The starting design is a 116-residue nanobody (VHH), modelled with all three CDRs against a largely β-strand surface of a C2 domain-containing protein from Porphyra umbilicalis.

Target sequence, possibly a single domain of the protein: MVQMEGKLTAVLMSGSDLKGDDAYAIVKLGKKQVIKTNKDDSHNPEWNFTREVHIKGDYEEMTIAVYEDDDFSSDDFLGSVTIPVSRLSGGPVNGTFALQTKEGEPAGEIKAIFSFEAGEVSIFDQLKDKLHDSDSD

Starting binder: QVQLVESGGGLVRTGGSLRLSCAASGSISRFALVKWYRQAPGLQREWIATIYQDGGTDYASSVEGRFTGSRENEETVYLYLNNLEPEDTAVYYCEVFSISDARYYWGQGTQVTVSS

Modelled complex:
């Protein structure tokens, strides 16, 4: 577990060779979803999605997962990648991340940037994040 | 060494308008996020606006309805200041997150002075 208090900046630029279309990405810290992109109707989505969120908690892993939006049923899981949160302490994480299915098979890639800046986080910062997320679509 | 350059500040009367700009001076390219702050003499720096990569915006309550942010392109952002009041007198700063460098940059600031 790594104690995190600060601001996470996420840039979810694009996906490539995804197993489905109408795709969106989420970012989780542990089990907590902290970011969700818009969807894009392509196997090679271009989200160009940027958000800042204030984080205060203890985490081990950050997961990027991609889902296919389905109008009539639960969204389908297309793939994910998990990285240790400790990688954020060495500076921005910028690259292309290979996704895997639940079976460990290749599931395409995501191009993204994650940057964490330590600093005090108030309850008001976290409340503003929630209001912003509901308005950002 | 790259820097952000704010411009468009100046002296205006109450009720006047200004357009501030935030642009890179150097090889900074593509702003993922642009934030505007201001600092009046003797006060702490105050967040006032955020302009997102998709063109969406958020404002502090003190300026909402009077200030409007917009993106010119991936390297330039404007802040339109309307119906200015003497309380808006401050140095205005931009902060950006550059996709190219994956880093934050601050501008030097531009002075806005609103006279009665």
């Amino acid at each position: 577990m790594v104690q995190m208090e600060g601001k996470l900046t996420a840039v979810l630029m694009s996906g490539s060779d995804l197993k489905g279309d109408d795709a969106y990405a989420i970012v989780k810290l542990g089990k907590k979803q902290v970011i969700k992109t818009n969807k894009d109707d392509s196997h090679n989505p271009e989200w160009n999605f940027t958000r800042e969120v204030h984080i205060k908690g203890d985490y081990e892993e950050m997961t990027i997962a991609v889902y296919e939006d389905d109008d009539f049923s639960s969204d389908d899981f297309l793939g994910s990648v998990t990285i240790p949160v400790s990688r954020l302490s060495g500076g921005p994480v910028n690259g292309t991340f290979a996704l895997q299915t639940k079976e460990g098979e290749p599931a395409g890639e995501i191009k993204a940037i994650f940057s964490f800046e330590a600093g005090e986080v108030s309850i008001f910062d976290q409340l503003k994040d929630k209001l912003h997320d509901s308005d950002s679509d | 060494q790259v820097q952000l350059v704010e411009s468009g500040g100046g002296l205006v009367r109450t009720g006047g308008s200004l357009r501030l700009s935030c642009a890179a001076s150097g090889s900074i390219s593509r702003f993922a996020l642009v934030k505007w702050y201001r600092q009046a003499p003797g006060l702490q720096r105050e967040w006032i606006a955020t302009i997102y990569q998709d063109g969406g915006t958020d404002y502090a309550s003190s300026v909402e309805g009077r200030f409007t942010g917009s993106r010119e392109n991936e390297e330039t952002v404007y802040l339109y200041l309307n119906n200015l009041e003497p309380e808006d007198t401050a140095v205005y700063y931009c902060e950006v997150f550059s996709i190219s460098d994956a880093r934050y940059y601050w501008g030097q600031g531009t002075q806005v002075t609103v006279s009665s």

Numbering is sequential along each chain, not by an antibody scheme. In CDR3, F97 lies across target T9, V11, I113 and S115, and A102 meets target P92 and I113. Binder Y104 rests against target K7 and T9 and hydrogen-bonds to T9 and E52. In CDR1, A32 touches target T50 and L33 touches target E52, while K35 forms a salt bridge with that glutamate but sits near the target's like-charged K7. In CDR2, Y52 lies against target R51, Q53 reaches target N48 and T50, and D58 hydrogen-bonds to target H132.

All structures and outcomes here are computed predictions, untested by experiment. Each variant is made from the parent, the best design so far, and its mutations carry forward only if it becomes the new parent.

## Variant 1: Y52->V, E95->D, F97->Y

Once Y52->V, E95->D and F97->Y are introduced, the predicted interaction weakens sharply. Together they remove the ring beside target R51, shorten an acid that grazes target K7, and add a hydroxyl near the target's hydrophobic V11 and I113. No reliable pose emerges, and the damage cannot be assigned to any one mutation.

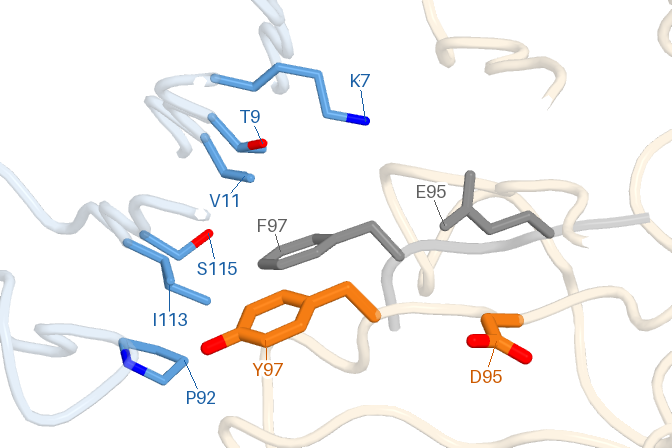
F97->Y and E95->D with target K7, T9, V11, P92, I113 and S115, showing old side chains in gray, new ones in orange and target residues in blue. These views use one predicted model apiece and draw its polar contacts as dashes; only those that persist from model to model count as bonds in the text.

## Variant 2: Y52->L

Built from the parent, the Y52->L variant is predicted to be the weaker binder. This CDR2 tyrosine lies against target R51, whereas the leucine variant cannot be placed with confidence. A flat aromatic ring may suit the arginine better than a branched aliphatic chain does.

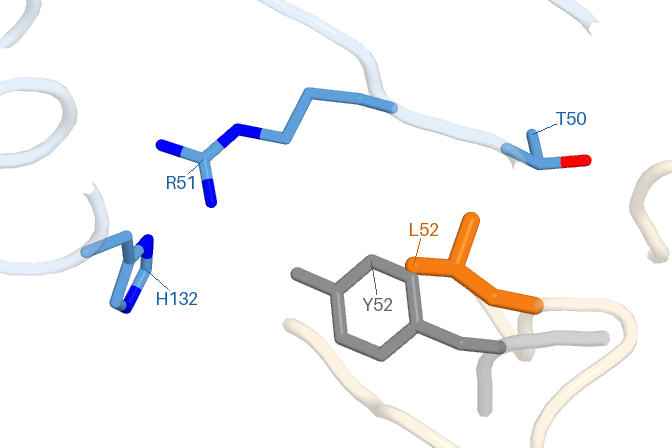
Y52->L with target T50, R51 and H132.

## Variant 3: Y104->L

With Y104->L in place, the nanobody is expected to bind worse. Leucine has neither the ring that covers target K7 and T9 nor a hydroxyl for hydrogen bonding to target T9 and E52. The pose becomes uncertain, and this variant alone cannot show which loss matters.

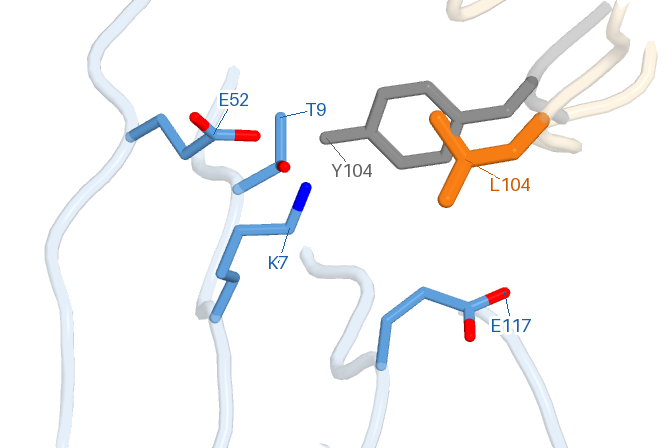
Y104->L with target K7, T9, E52 and E117.

## Variant 4: Y104->F

Y104->F leaves predicted binding about where it is. Phenylalanine gives up both hydrogen bonds and the contact with target K7, but stays on target T9 and meets E117, which also comes near the binder's like-charged E95. Set beside the leucine result, this suggests that the ring matters more than the hydroxyl.

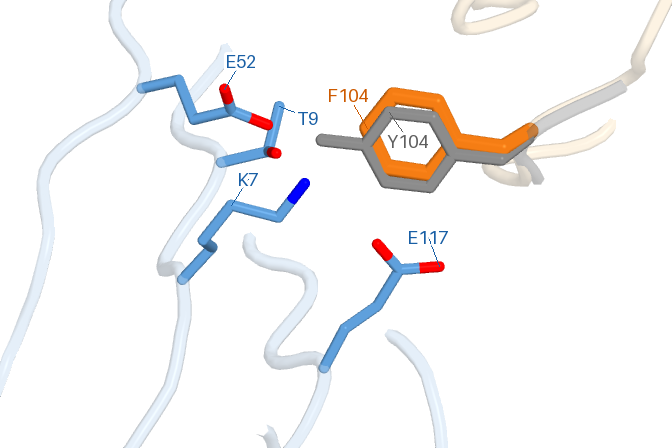
Y104->F with target K7, T9, E52 and E117.

## Variant 5: A32->P

A32->P is predicted to make the binder looser than the parent. The CDR1 alanine sits against target T50, and with proline there is no dependable pose. Proline restricts the backbone and removes its amide hydrogen, either of which could spoil a close fit against the target strand.

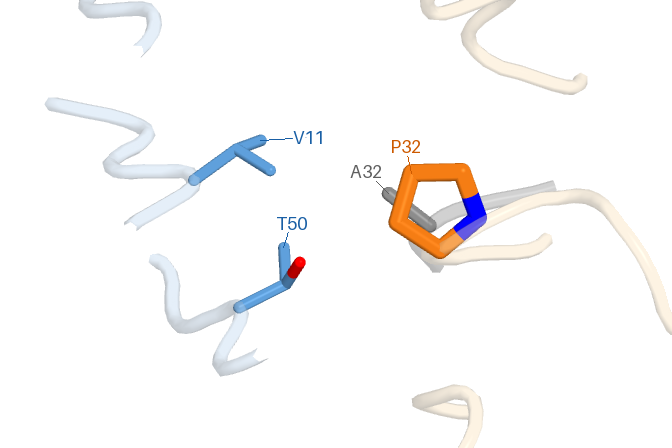
A32->P with target V11 and T50.

## Variant 6: F97->M

Under F97->M, computed affinity holds about steady. Methionine keeps only target I113 from the patch under the ring, and the binder shifts. Binder Y104 loses its hydrogen bonds and Q53 leaves target N48, while binder Y52 gains target T50 and E52 and Y59 makes a backbone hydrogen bond to target K128. These gains may offset the losses, so methionine is not a like-for-like replacement.

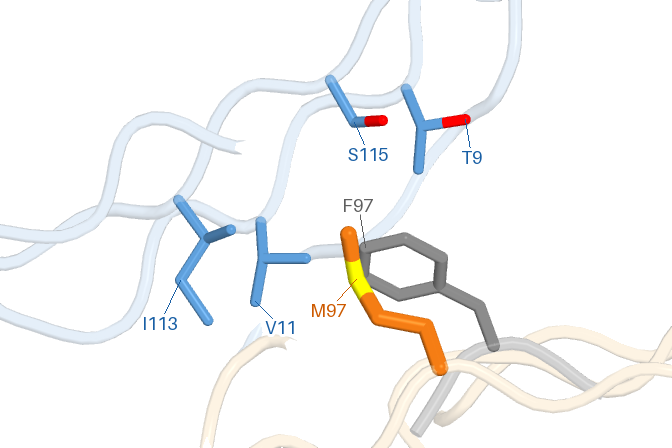
F97->M with target T9, V11, I113 and S115.

## Variant 7: I99->W

Once I99->W is introduced, the modelled interaction becomes far weaker. This CDR3 isoleucine only brushes target M13, N94 and I113, and the tryptophan variant has no trustworthy pose. The large, rigid indole may not fit the space, or may distort the loop.

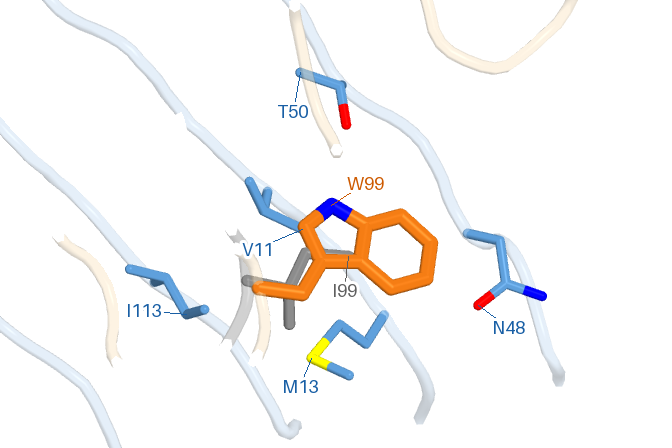
I99->W with target V11, M13, N48, T50 and I113.

## Variant 8: Q53->M, D54->E, D58->E

The variant carrying Q53->M, D54->E and D58->E is predicted to be the stronger binder, and it becomes the parent. Binder D54 has no steady contact, but E54 forms a salt bridge with target R51, lies against F49, and hydrogen-bonds to the backbone of T50. Its own backbone pairs with that of target N48.

Binder M53 stays on target N48 without glutamine's hydrogen bond to T50, and binder E58 trades the hydrogen bond to target H132 for faint contact with K128 and H132. Elsewhere, binder I99 settles onto target M13. Glutamate's longer reach at 54 is a plausible reason for the gain, but the three CDR2 mutations arrive together and none can claim it alone.

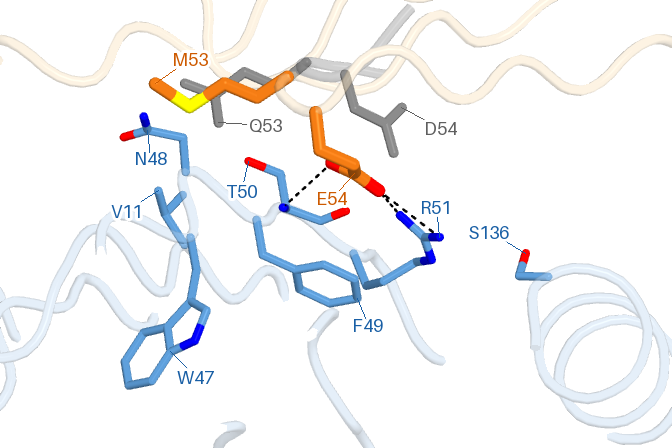
D54->E and Q53->M with target residues including N48, F49, T50 and R51.

## Variant 9: A32->H

With A32->H in place, the nanobody is expected to bind far worse. In the parent, the alanine nestles against target V11 and makes a backbone hydrogen bond to target T50. The histidine variant cannot be positioned reliably, perhaps because a ring is too bulky where the chains approach so closely.

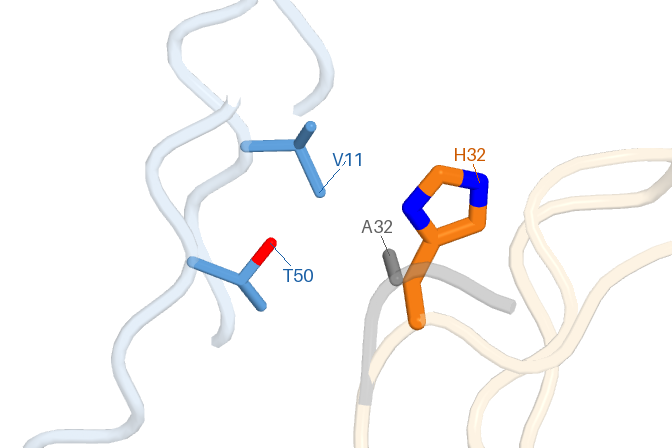
A32->H with target V11 and T50.

## Variant 10: G56->A

G56->A moves predicted binding essentially nowhere. The CDR2 glycine has no steady target contact, and alanine only skims target R51. The added methyl seems to be accommodated without burying much surface.

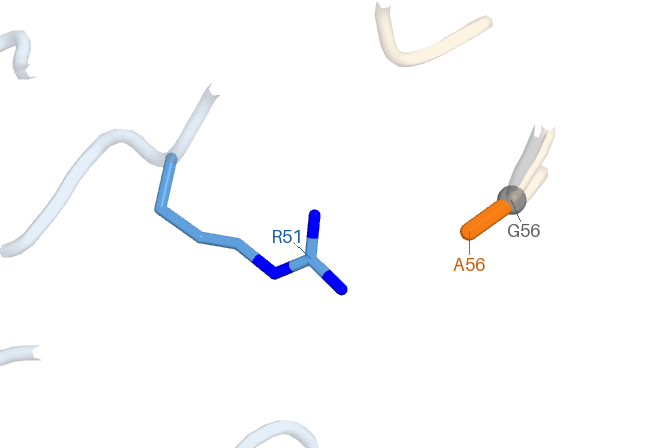
G56->A with target R51.

## Variant 11: M53->N, E58->T, Y104->S

M53->N, E58->T and Y104->S are predicted to make a much looser binder. No convincing pose remains. In the parent, M53 touches target N48, E58 is peripheral, and Y104 covers target K7, T9 and E117. Losing that ring is a likely contributor, given the leucine result, although this variant does not isolate it.

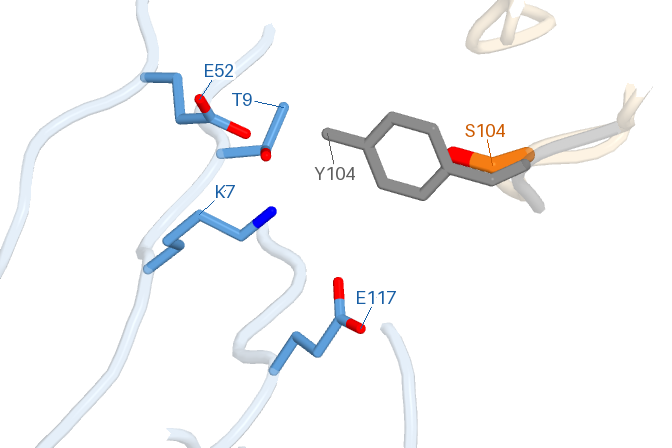
Y104->S with target K7, T9, E52 and E117.

## Variant 12: L33->F

Under L33->F, modelled affinity goes down. Phenylalanine still touches target T50 and E52, but packing is lost between binder K35 and target E52, binder Y52 and target H132, and binder E54 and target F49. The larger CDR1 side chain may hold its place at its neighbours' expense.

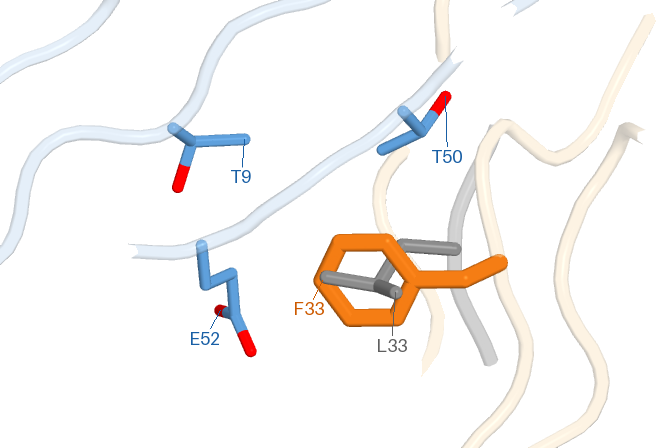
L33->F with target T9, T50 and E52.

## Variant 13: E54->D, E58->N, I99->V

Once E54->D, E58->N and I99->V are introduced, the predicted interaction is essentially unaltered. Binder D54 loses the glutamate's salt bridge and hydrogen bonds and only grazes target N48. Binder N58 stays marginal at target H132, and V99 keeps target I113 but leaves M13. The contacts do not explain why so many losses cost so little, which cautions against crediting E54 alone for the earlier gain.

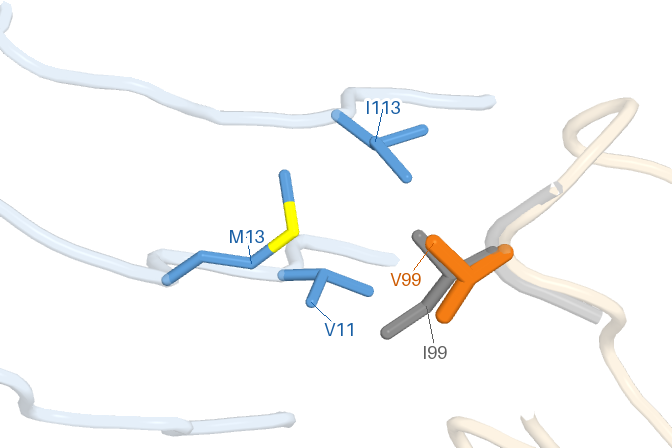
I99->V with target V11, M13 and I113.

## Variant 14: Y104->F

Built from the current parent, the Y104->F variant is computed to be neither clearly stronger nor weaker. The ring stays on target T9 and E117, while the contact with target K7 and the hydrogen bonds to T9 and E52 disappear. Again the hydroxyl looks dispensable, perhaps because water can satisfy the same partners.

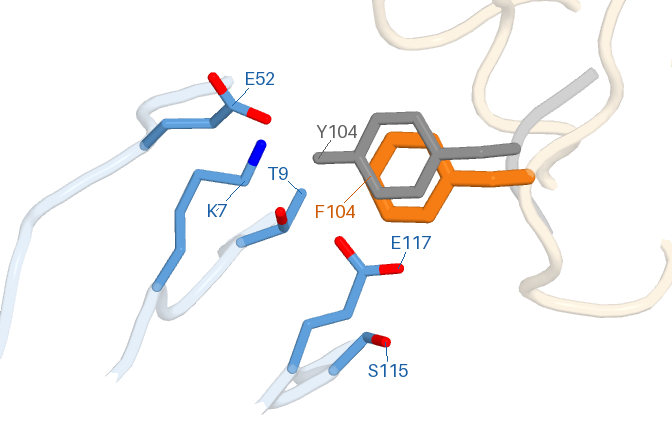
Y104->F with target K7, T9, E52, S115 and E117.

## Variant 15: I99->L

With I99->L in place, the nanobody is expected to bind about as well as the parent. Leucine keeps target M13 and exchanges I113 for V11, while binder A32 loses its own contact with that valine. Hydrophobic packing appears to be redistributed with no net benefit.

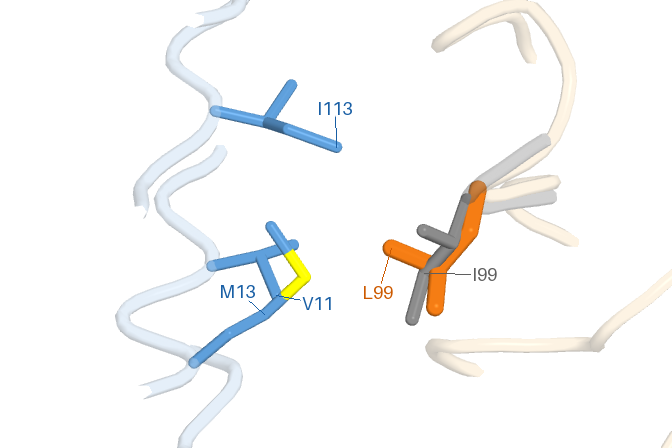
I99->L with target V11, M13 and I113.

## Variant 16: V34->T

V34->T pushes predicted binding upward, and this variant becomes the parent. Neither residue at this CDR1 position makes steady contact with the target. Binder Y52 leaves target H132 and binder E54 loses its hydrogen bond to the target T50 backbone, so the contacts do not account for the gain. Threonine, similar in shape to valine but polar, might subtly adjust how the flanking L33 and K35 are presented.

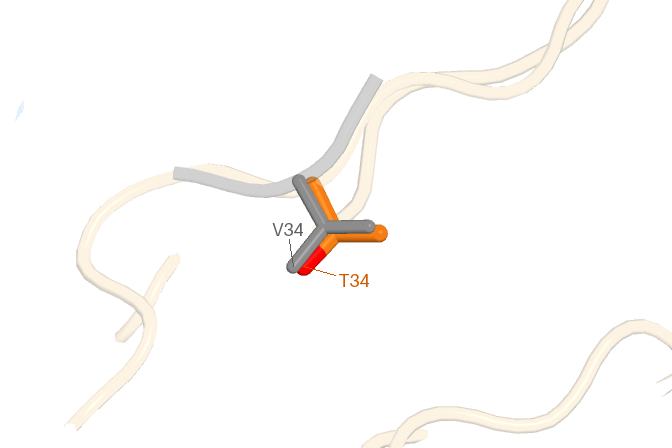
V34->T, with no target residue close enough to be drawn.

## Variant 17: I99->V

I99->V is predicted to make the binder neither appreciably tighter nor looser. The shorter side chain keeps target I113 and no longer reaches M13. With the mutation now isolated, contact with that methionine appears to contribute little.

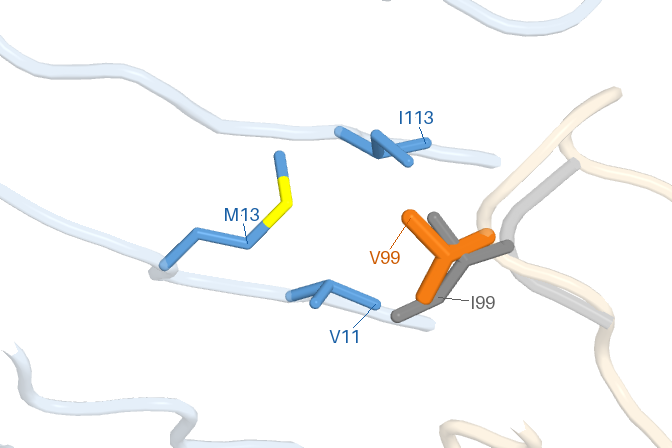
I99->V with target V11, M13 and I113.

## Variant 18: T57->P

Under T57->P, computed affinity goes up, and the mutation is kept. This CDR2 position has no steady target contact before or after. Binder E54 gains packing against target N48, while target R51 loses both its salt bridge with E54 and its contact with binder Y52. Proline may stiffen the loop in a favorable shape, although the contacts alone do not explain the improvement.

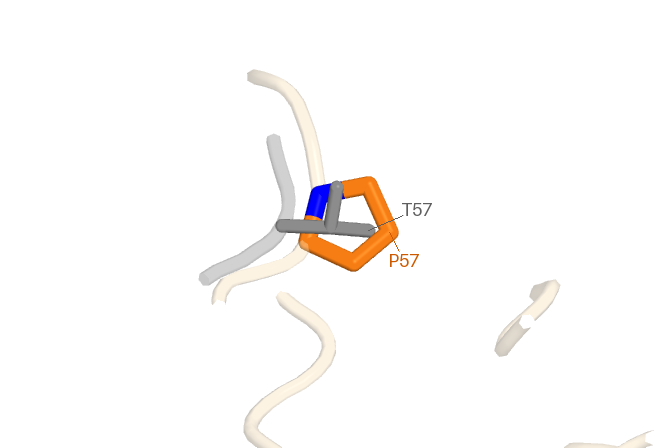
T57->P, with no target residue near enough to appear.

## The resulting design

The best design overall carries V34->T, Q53->M, D54->E, T57->P and D58->E. It is predicted to bind far better than the starting design, and its interface is modelled with moderate confidence.

Final binder: QVQLVESGGGLVRTGGSLRLSCAASGSISRFALTKWYRQAPGLQREWIATIYMEGGPEYASSVEGRFTGSRENEETVYLYLNNLEPEDTAVYYCEVFSISDARYYWGQGTQVTVSS

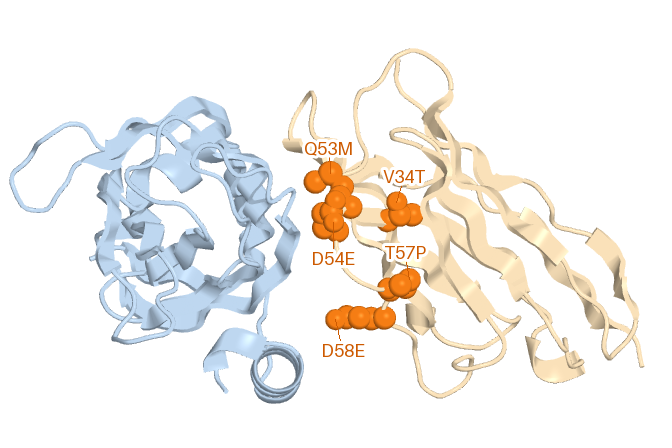
The whole final complex, with the target in pale blue, the binder in pale orange and side chains that differ from the start as orange spheres.

## What this target wants from a binder

The predictions favor aromatic CDR3 residues over the target's strands. Binder F97 covers target T9, V11, I113 and S115, and methionine matches it only with a shifted pose. At binder 104, tyrosine and phenylalanine both serve, whereas leucine falls short. Binder 99 suits a moderate aliphatic side chain such as isoleucine, leucine or valine.

In CDR1, they favor a small alanine at 32 against target V11 and T50, and leucine at 33 against target T50 and E52. Binder K35 retains its salt bridge to target E52, though no variant tests it. In CDR2, M53, E54 and E58 are favored as a set, with the first two ending up against target N48, and a salt bridge to target R51 appears unnecessary. Binder T34 and P57 each help without steady target contact, so positions beside the contact residues also deserve attention.

The changes they disfavor are added bulk at the interface (histidine at binder 32, phenylalanine at 33, tryptophan at 99), proline at 32, and loss of the aromatic ring at 104 or, at least in the starting design, at 52.